# Fitting a nanobody to a DUF982 domain

A surface that mixes hydrophobic and acidic side chains poses a double problem: a binder must cover the nonpolar groups without stranding the charges. The site on this DUF982 domain-containing protein was such a surface, largely helical and flanked by acidic loops.

Target sequence: MNIMPRFSPVRVVRSSTGEIKTVGSADDAWKTLLDDWPADEGNCFMSALLICMEVQLGERSPEEARVAFIDAAMEAGVPLLS

Starting nanobody: QVQLVESGGGLVQAGGSLRLSCTASGRTENIVIMAWFRQAPGKERDRVSAILTTRGITWYHDSVKGRFTISRDNAKNTVYLQMNSLKPEDTAVYYCAAIPDEGRGPLVFSEYWGQGTQVTVSS

Here is the predicted structure of the unmutated complex.
Amino acid sequence: MNIMPRFSPVRVVRSSTGEIKTVGSADDAWKTLLDDWPADEGNCFMSALLICMEVQLGERSPEEARVAFIDAAMEAGVPLLS
Amino acid sequence: QVQLVESGGGLVQAGGSLRLSCTASGRTENIVIMAWFRQAPGKERDRVSAILTTRGITWYHDSVKGRFTISRDNAKNTVYLQMNSLKPEDTAVYYCAAIPDEGRGPLVFSEYWGQGTQVTVSS
Repeated sequence: MNIMPRFSPVRVVRSSTGEIKTVGSADDAWKTLLDDWPADEGNCFMSALLICMEVQLGERSPEEARVAFIDAAMEAGVPLLS
Repeated sequence: QVQLVESGGGLVQAGGSLRLSCTASGRTENIVIMAWFRQAPGKERDRVSAILTTRGITWYHDSVKGRFTISRDNAKNTVYLQMNSLKPEDTAVYYCAAIPDEGRGPLVFSEYWGQGTQVTVSS
């Protein structure tokens, strides 16, 4: 049984509601990027989506998805909490 | 289940152009990304280009940026890859992928990928 790979959680503030969302896996990141992302352009945004897919395929480490997600948040101006 | 059919590959001289097409049929309503990947013999599969179907946002690997253009015809569930200024290092089997929103079930190459189309660029 494959354990769903996780990474150290990243907390983001949803721009539409102010609610805090905890992102701890490539799947969480994928859903967050597709569902409630304030910017719909940028190289980091698309790179994060593709890297999250590759992590789910077993082709990249979960930490790569975490880094890519953080980069996308910085690109889009999405607040990150510790 | 989604069926993907690629076409447009072939043999071309360096500096030339090709246009690849990929048509999706079947259960296409949950597809959020259509993408092109390529694989040369003995090498790992590389990302080439992608388009987010809901917003039309495009992405290009640095090695093809400025030379390749991805586009989509929403009415026909078809994505295109216009490849200009082709180089011998672009030689590969090119695969179209249709990536669903939720990733339910496996994101496995064989279920969401076409059979591939050969592109050969001679020097």

All structures and outcomes here were computed, not measured. Numbering is sequential along each chain and follows no antibody convention. Every mutation was made in the nanobody, and each variant was built on, and compared with, the running best.

## 1. I33V+D101A

I33 in CDR1 lay against target W30 and L49, while D101 in CDR3 made a backbone hydrogen bond to the same tryptophan. The variant's predicted grip on the target was looser than before, and it was dropped.

V33 no longer reached target L49, and A101 lost the hydrogen bond. Nanobody V32 also left target W30, so poorer coverage of this hydrophobic patch was a plausible cause.

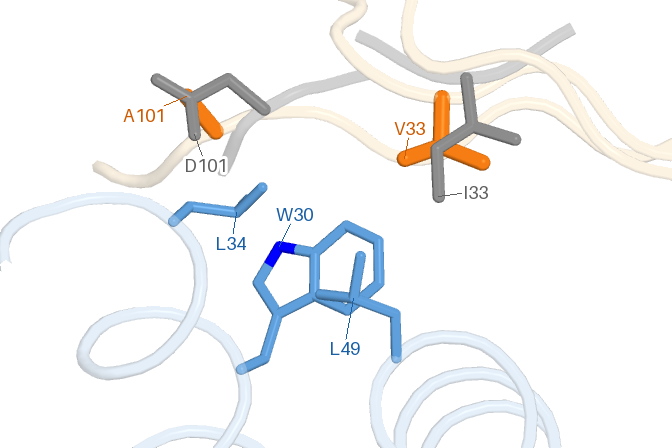
I33V+D101A near target W30, L34 and L49, with old side chains gray, new ones orange and target residues blue. Throughout, dashed lines are the polar contacts of just the one model drawn; some don't hold up in repeat predictions, and the text doesn't count them.

## 2. A50M+L52K

In CDR2, A50 touched target L50, and L52 rested against target F45 and M46. A50M+L52K rendered the binder far less potent in the prediction and was discarded.

No reliable binding position emerged. Crowding by methionine or a lysine charge among nonpolar groups could have been responsible, but this remained conjecture.

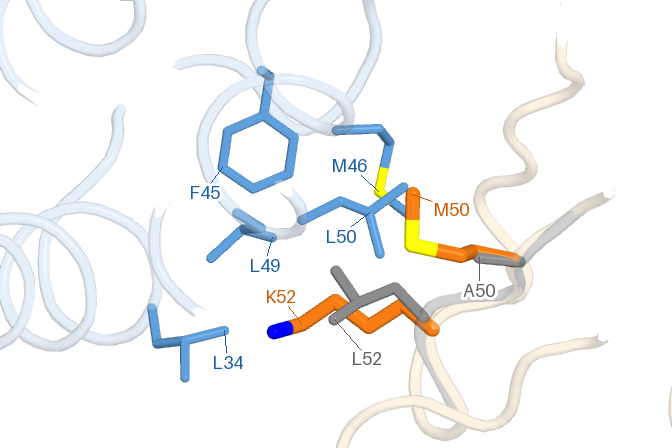
A50M+L52K laid onto the earlier pose, near target F45, M46, L49 and L50.

## 3. R55H

R55 in CDR2 lay against target D40. Applied to the running best, R55H was predicted to disfavor binding, so arginine stayed.

The complex could not be modeled with confidence, leaving no contacts to explain the decline.

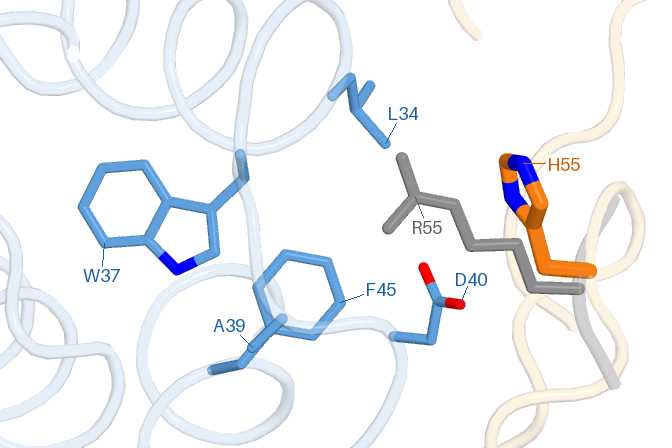
R55H near target W37, D40 and F45.

## 4. I57S+D101H+R104S

I57 in CDR2 spanned target D40, E41, F45 and M46. D101 bonded to target W30 through the backbone, and R104 had no consistent partner. Judged against the running best, these mutations conferred improved predicted binding, and all were carried forward.

S57 hydrogen-bonded to the backbone of target D40 and stayed against E41. H101 met target L34 and hydrogen-bonded to D35, while S104 remained unengaged. Both a hydroxyl beside a polar loop and the removal of an acid near target D35 made chemical sense, but neither could be credited alone.

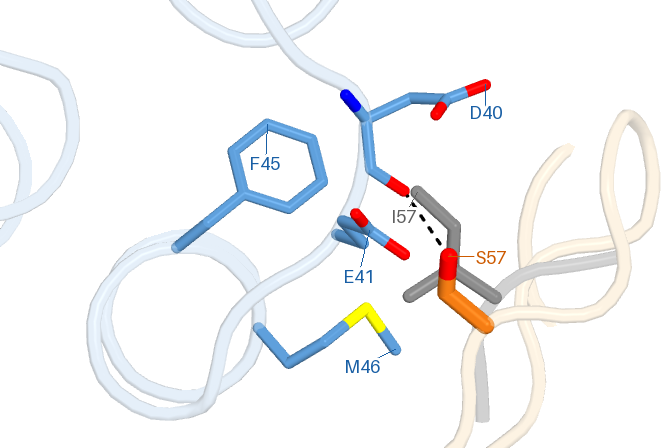
I57S near target D40, E41, F45 and M46.

## 5. E111R

E111 in CDR3 made no lasting contact with the target. Variant E111R behaved as an improved binder in the model and became the running best.

R111 formed a salt bridge with target E59. The nanobody also shifted, moving its I33 from target L49 to L50 and M53. Exchanging repulsion for attraction at this acidic edge probably helped, although the repacking may have contributed.

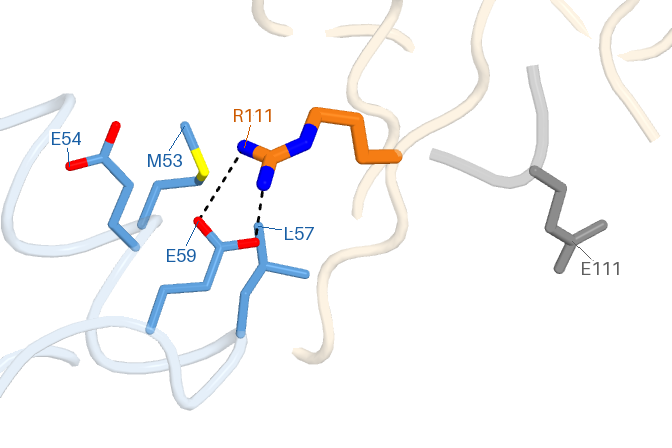
E111R near target E54, L57 and E59, with the old binder laid onto the new pose.

## 6. T54S+P106T

T54 in CDR2 had no regular partner, and P106 in CDR3 touched target M4. When T54S+P106T was modeled, the stability of the complex was essentially unaffected, and the pair was not kept.

S54 stayed out of contact. T106 added a contact with target D27, but nanobody L107 lost its backbone hydrogen bond to target Q56, perhaps an even trade.

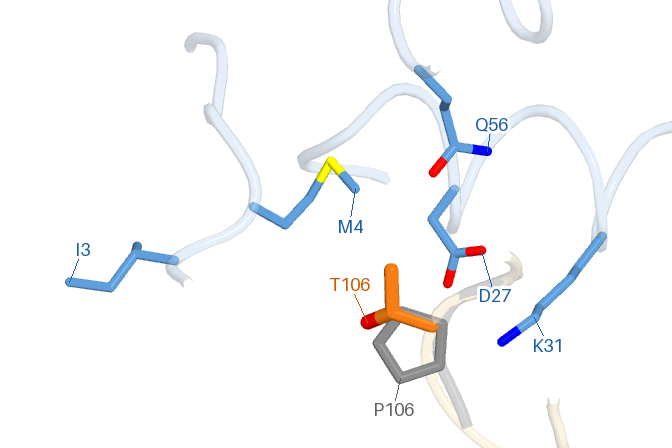
P106T near target M4, D27 and K31.

## 7. L107S+R111E

L107 in CDR3 lay against target W30 and K31 and made backbone hydrogen bonds to D27 and Q56. R111 paired with target E59. The variant's computed grip was much looser than before, and it was rejected.

S107 disengaged, E111 only grazed target L57, and the pose shifted. Undoing the charge reversal of variant 5 probably accounted for part of the loss; the serine's share was unknown.

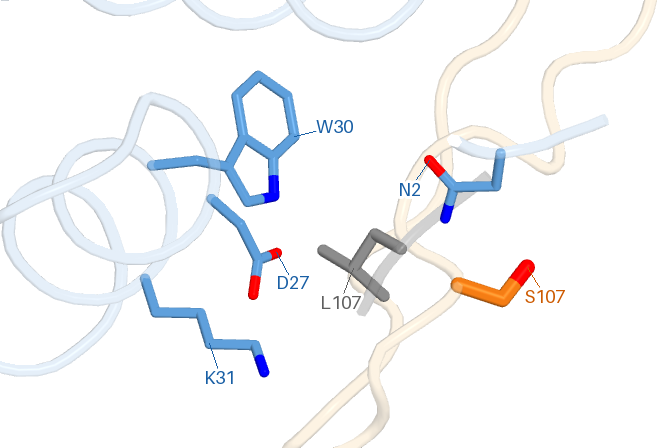
L107S near target D27, W30 and K31.

## 8. L107G+F109I

L107 sat by target D27, W30, K31 and Q56, while F109, also in CDR3, covered target W30, M53, Q56 and L57. L107G+F109I rendered the binder more potent in the prediction, and both mutations were adopted.

I109 kept the phenylalanine's partners, whereas G107 merely brushed target D27. In CDR1, V32 regained target L34 and I33 regained L49, though I33 left M53. A slimmer, more flexible CDR3 may have let the neighboring loop settle better. Evidently the leucine was dispensable in this combination.

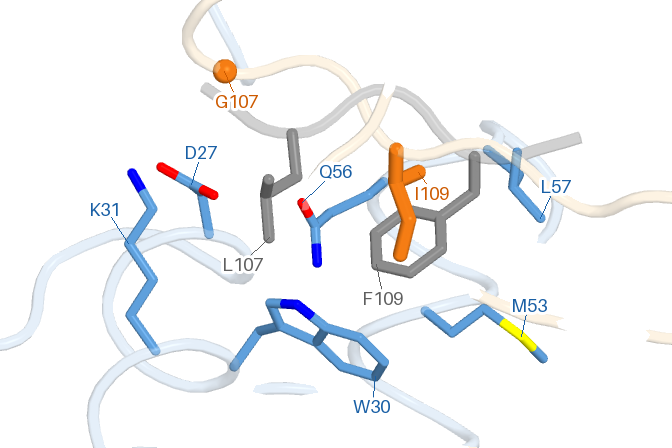
L107G+F109I near target D27, W30, K31, M53, Q56 and L57.

## 9. G107N

G107 had only a glancing contact with target D27. Applied to the running best, G107N was predicted to be binding-neutral, so glycine remained.

N107 lay against target D27 and hydrogen-bonded to K31. An exposed hydrogen bond often just replaces one to water, which could explain the lack of gain.

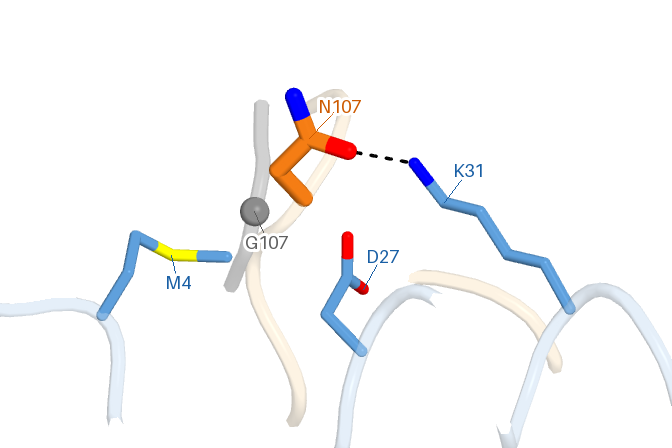
G107N near target M4, D27 and K31.

## 10. V32I+S57H+R111K

V32 touched target W30 and L34, S57 bonded to the backbone of target D40, and R111 paired with target E59. Judged against the running best, these mutations conferred greatly diminished predicted binding and were abandoned.

I32 and K111 preserved their predecessors' contacts, including the salt bridge. H57 lost the bond to target D40, nanobody H101 lost its bond to target D35, and I33 left target L49. A ring may have fitted poorly in serine's place, but its effect was not isolated.

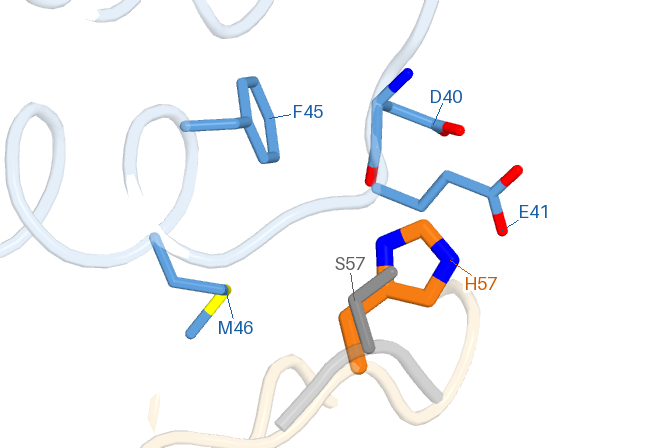
S57H near target D40, E41, F45 and M46.

## 11. A50V

The methyl group of A50 met target L50. Variant A50V behaved as a compromised binder in the model and was set aside.

V50 still touched that leucine, but its neighbors suffered: I33 left target L50, S57 left target M46, and W59 lost a hydrogen bond to target S47. The branched side chain probably wedged the surfaces apart.

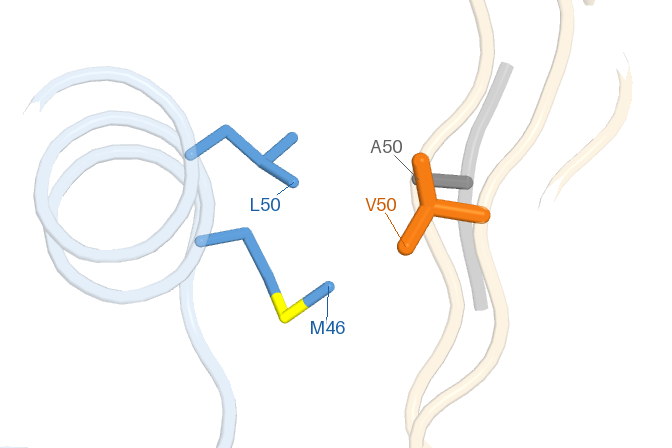
A50V near target M46 and L50.

## 12. S57E+R111S

S57 and R111 engaged different acidic loops of the target, at the D40 backbone and the E59 side chain. When S57E+R111S was modeled, the complex was strongly destabilized, and the running best stood.

E57 bonded to the backbone of target G42 instead, bringing negative charge near D40 and E41. S111 lost the salt bridge, and although framework R45 took up target E59, this did not rescue the variant. Both mutations plausibly worsened the charge match.

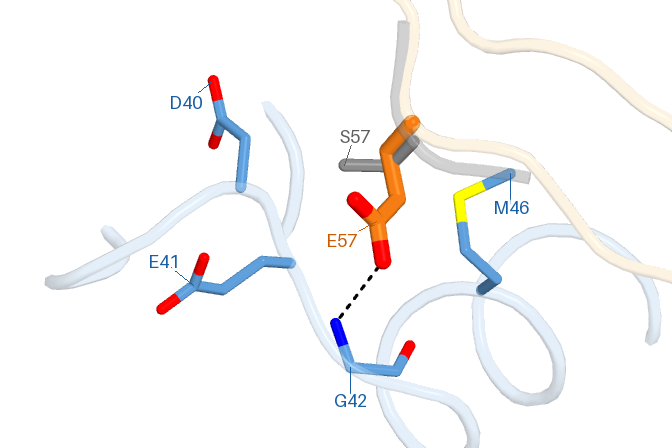
S57E near target D40, E41, G42 and M46.

## 13. I33T+I99M+P100S

I33 contacted target W30, L49 and L50. In CDR3, I99 lay against target W30 and M53, and P100 skimmed the tryptophan. The variant's predicted grip was far looser than before, and it was not retained.

The pose shifted, and all three positions lost target W30. T33 only brushed target L50 and M53, M99 lay against M53 and L57, and nanobody H101 lost its backbone bond to the tryptophan. Disrupted packing around that large ring was the likeliest explanation.

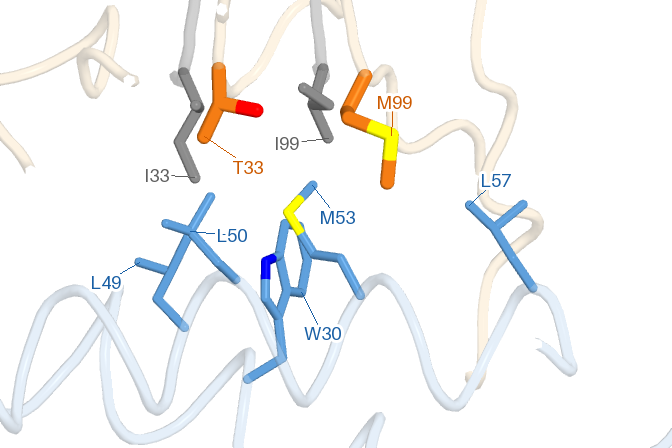
I33T+I99M near target W30, L49, L50, M53 and L57.

## 14. R55V+T58R+R111F

R55 and R111 formed salt bridges with target D40 and E59, respectively, while T58 in CDR2 grazed target M46. These mutations rendered the binder much less potent in the prediction and were discarded.

V55 still touched target D40, R58 remained marginal, and F111 lay against target M53 and L57 while I109 lost M53. Framework R45 again paired with target E59. The forfeited salt bridges and rearranged packing could each have contributed.

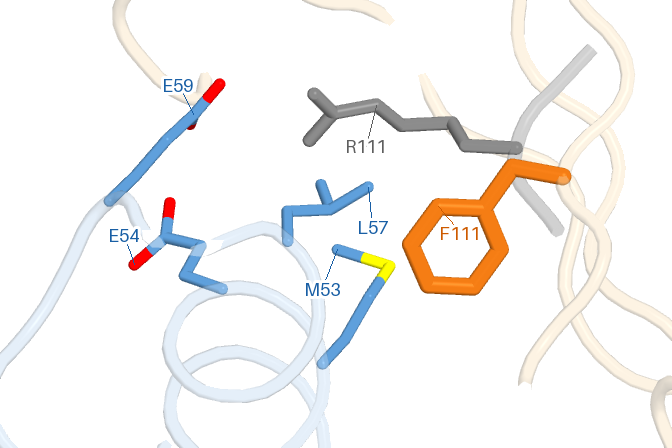
R111F near target M53, E54, L57 and E59.

## 15. A50G

A50 rested against target L50. Applied to the running best, A50G was predicted to disfavor binding, so alanine was kept.

G50 lost the leucine and scarcely reached target M46. Taken with A50V, this suggested a space suited to a single methyl group: glycine left it empty, and valine overfilled it.

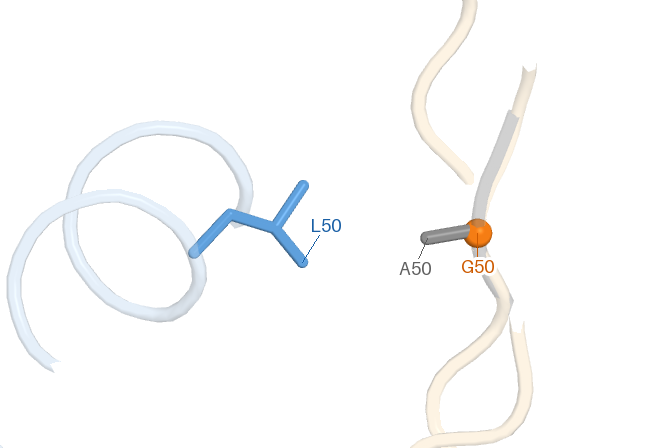
A50G near target L50.

## 16. H101K+I109R

H101 touched target L34 and hydrogen-bonded to W30 and D35, while I109 covered target W30, M53, Q56 and L57. Judged against the running best, the pair conferred no appreciable change in predicted binding and was not adopted.

K101 kept the backbone bond and formed a salt bridge with target D35, but lost L34. R109 retained the isoleucine's partners and hydrogen-bonded to target Q56. Its long aliphatic stem probably stood in for a hydrophobic residue, although opposing effects could have canceled.

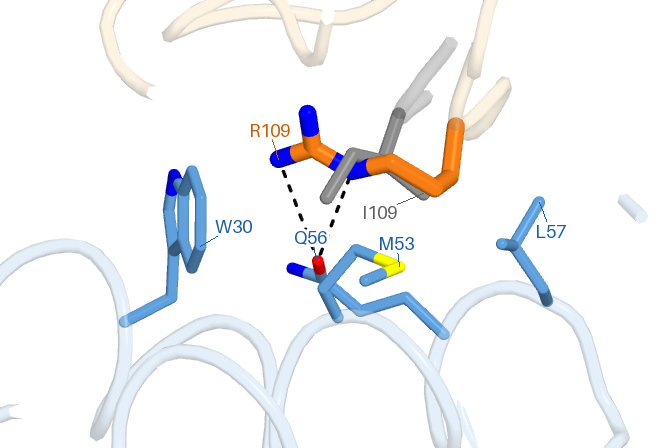
I109R near target W30, M53, Q56 and L57.

## 17. A50Y+R111F

A50 faced target L50, and R111 touched target L57 while pairing with E59. Variant A50Y+R111F behaved as a severely compromised binder in the model and was dropped.

Y50 reached target M46, L50 and M53 and bonded to the M46 backbone. F111 met target M53, Q56 and L57 but could form no salt bridge. Meanwhile, I33 left target L49 and L50, and W59 lost its bond to target S47, as it had with A50V. The rings apparently made new contacts at the expense of better ones.

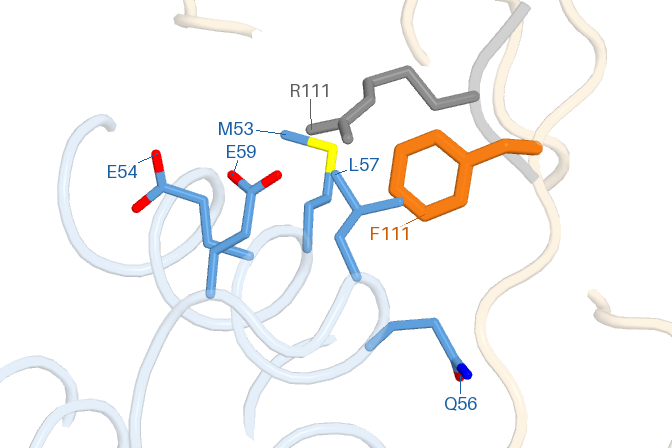
R111F near target M53, Q56, L57 and E59.

## 18. I33Q+I99V+G107H

I33 and I99 both lay against target W30 and its hydrophobic neighbors, while G107 brushed target D27. When I33Q+I99V+G107H was modeled, the complex was greatly destabilized, and the mutations were rejected.

H107 hydrogen-bonded to target D27, but Q33 made only faint contact with target L50 and M53, and V99 kept M53 alone. R55 also lost its salt bridge. As in variant 13, withdrawing nonpolar bulk from target W30 was the probable liability.

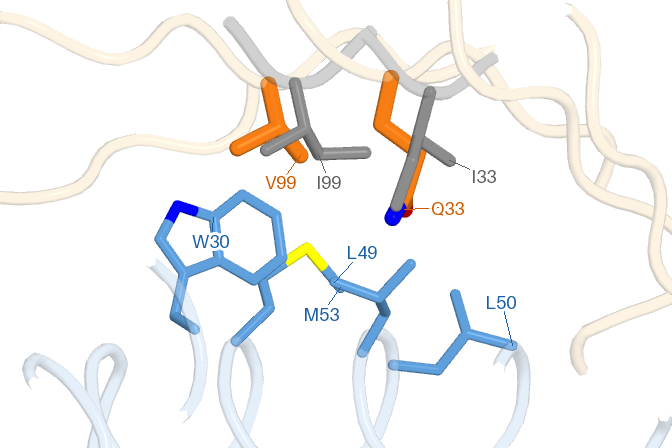
I33Q+I99V near target W30, L49, L50 and M53.

## 19. R55E

R55 formed a salt bridge with target D40. The R55E variant's predicted grip was no tighter or looser than before, so the running best was unchanged.

E55 stayed against target D40 despite their like charges, and S57 lost contact with target E41. The salt bridge therefore seemed to contribute little, perhaps because water screened it. Loss of positive charge was thus a doubtful explanation for the R55H result, although that variant had an earlier background.

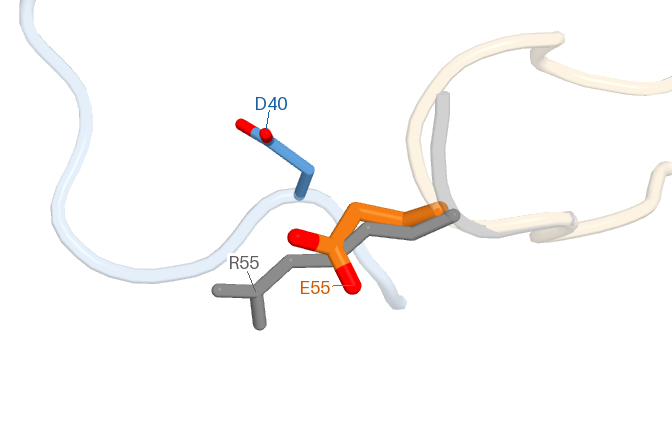
R55E near target D40.

## The resulting design

The best design overall was variant 8, carrying I57S+D101H+R104S+L107G+F109I+E111R. Its interface was modeled with confidence, and its predicted binding was far better than that of the starting nanobody.

Final nanobody: QVQLVESGGGLVQAGGSLRLSCTASGRTENIVIMAWFRQAPGKERDRVSAILTTRGSTWYHDSVKGRFTISRDNAKNTVYLQMNSLKPEDTAVYYCAAIPHEGSGPGVISRYWGQGTQVTVSS

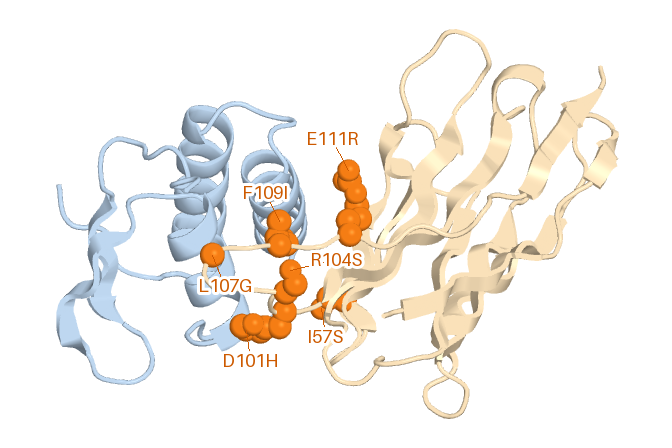
The whole final complex, with the target pale blue, the nanobody pale orange and side chains that differ from the start as orange spheres.

## What this target wants from a binder

The predictions favored close nonpolar coverage of target W30 and the neighboring helical face, supplied by nanobody V32, I33, I99 and I109. Variants with smaller or polar residues at position 33 fared worse, though always alongside other mutations, while position 109 appeared more tolerant. Over target M46 and L50, L52 and W59 persisted in the interface, and position 50 preferred alanine to either glycine or valine.

At the acidic rim, the clearest single gain came from arginine at position 111, opposite target E59. The favored design also placed a small hydrogen-bonding residue at 57, beside the backbone of target D40, and a hydrogen-bond donor at 101, facing target D35. Framework R47 paired with target E54 but was never varied. Position 55 accepted either charge, though histidine fared worse, and position 107 gained nothing from an added hydrogen bond.

The predictions argued against uncovering target W30, adding bulk at position 50, giving up R111, and combinations that put a larger residue at 57. New contacts alone were a poor guide, since several came at the cost of those their neighbors had made.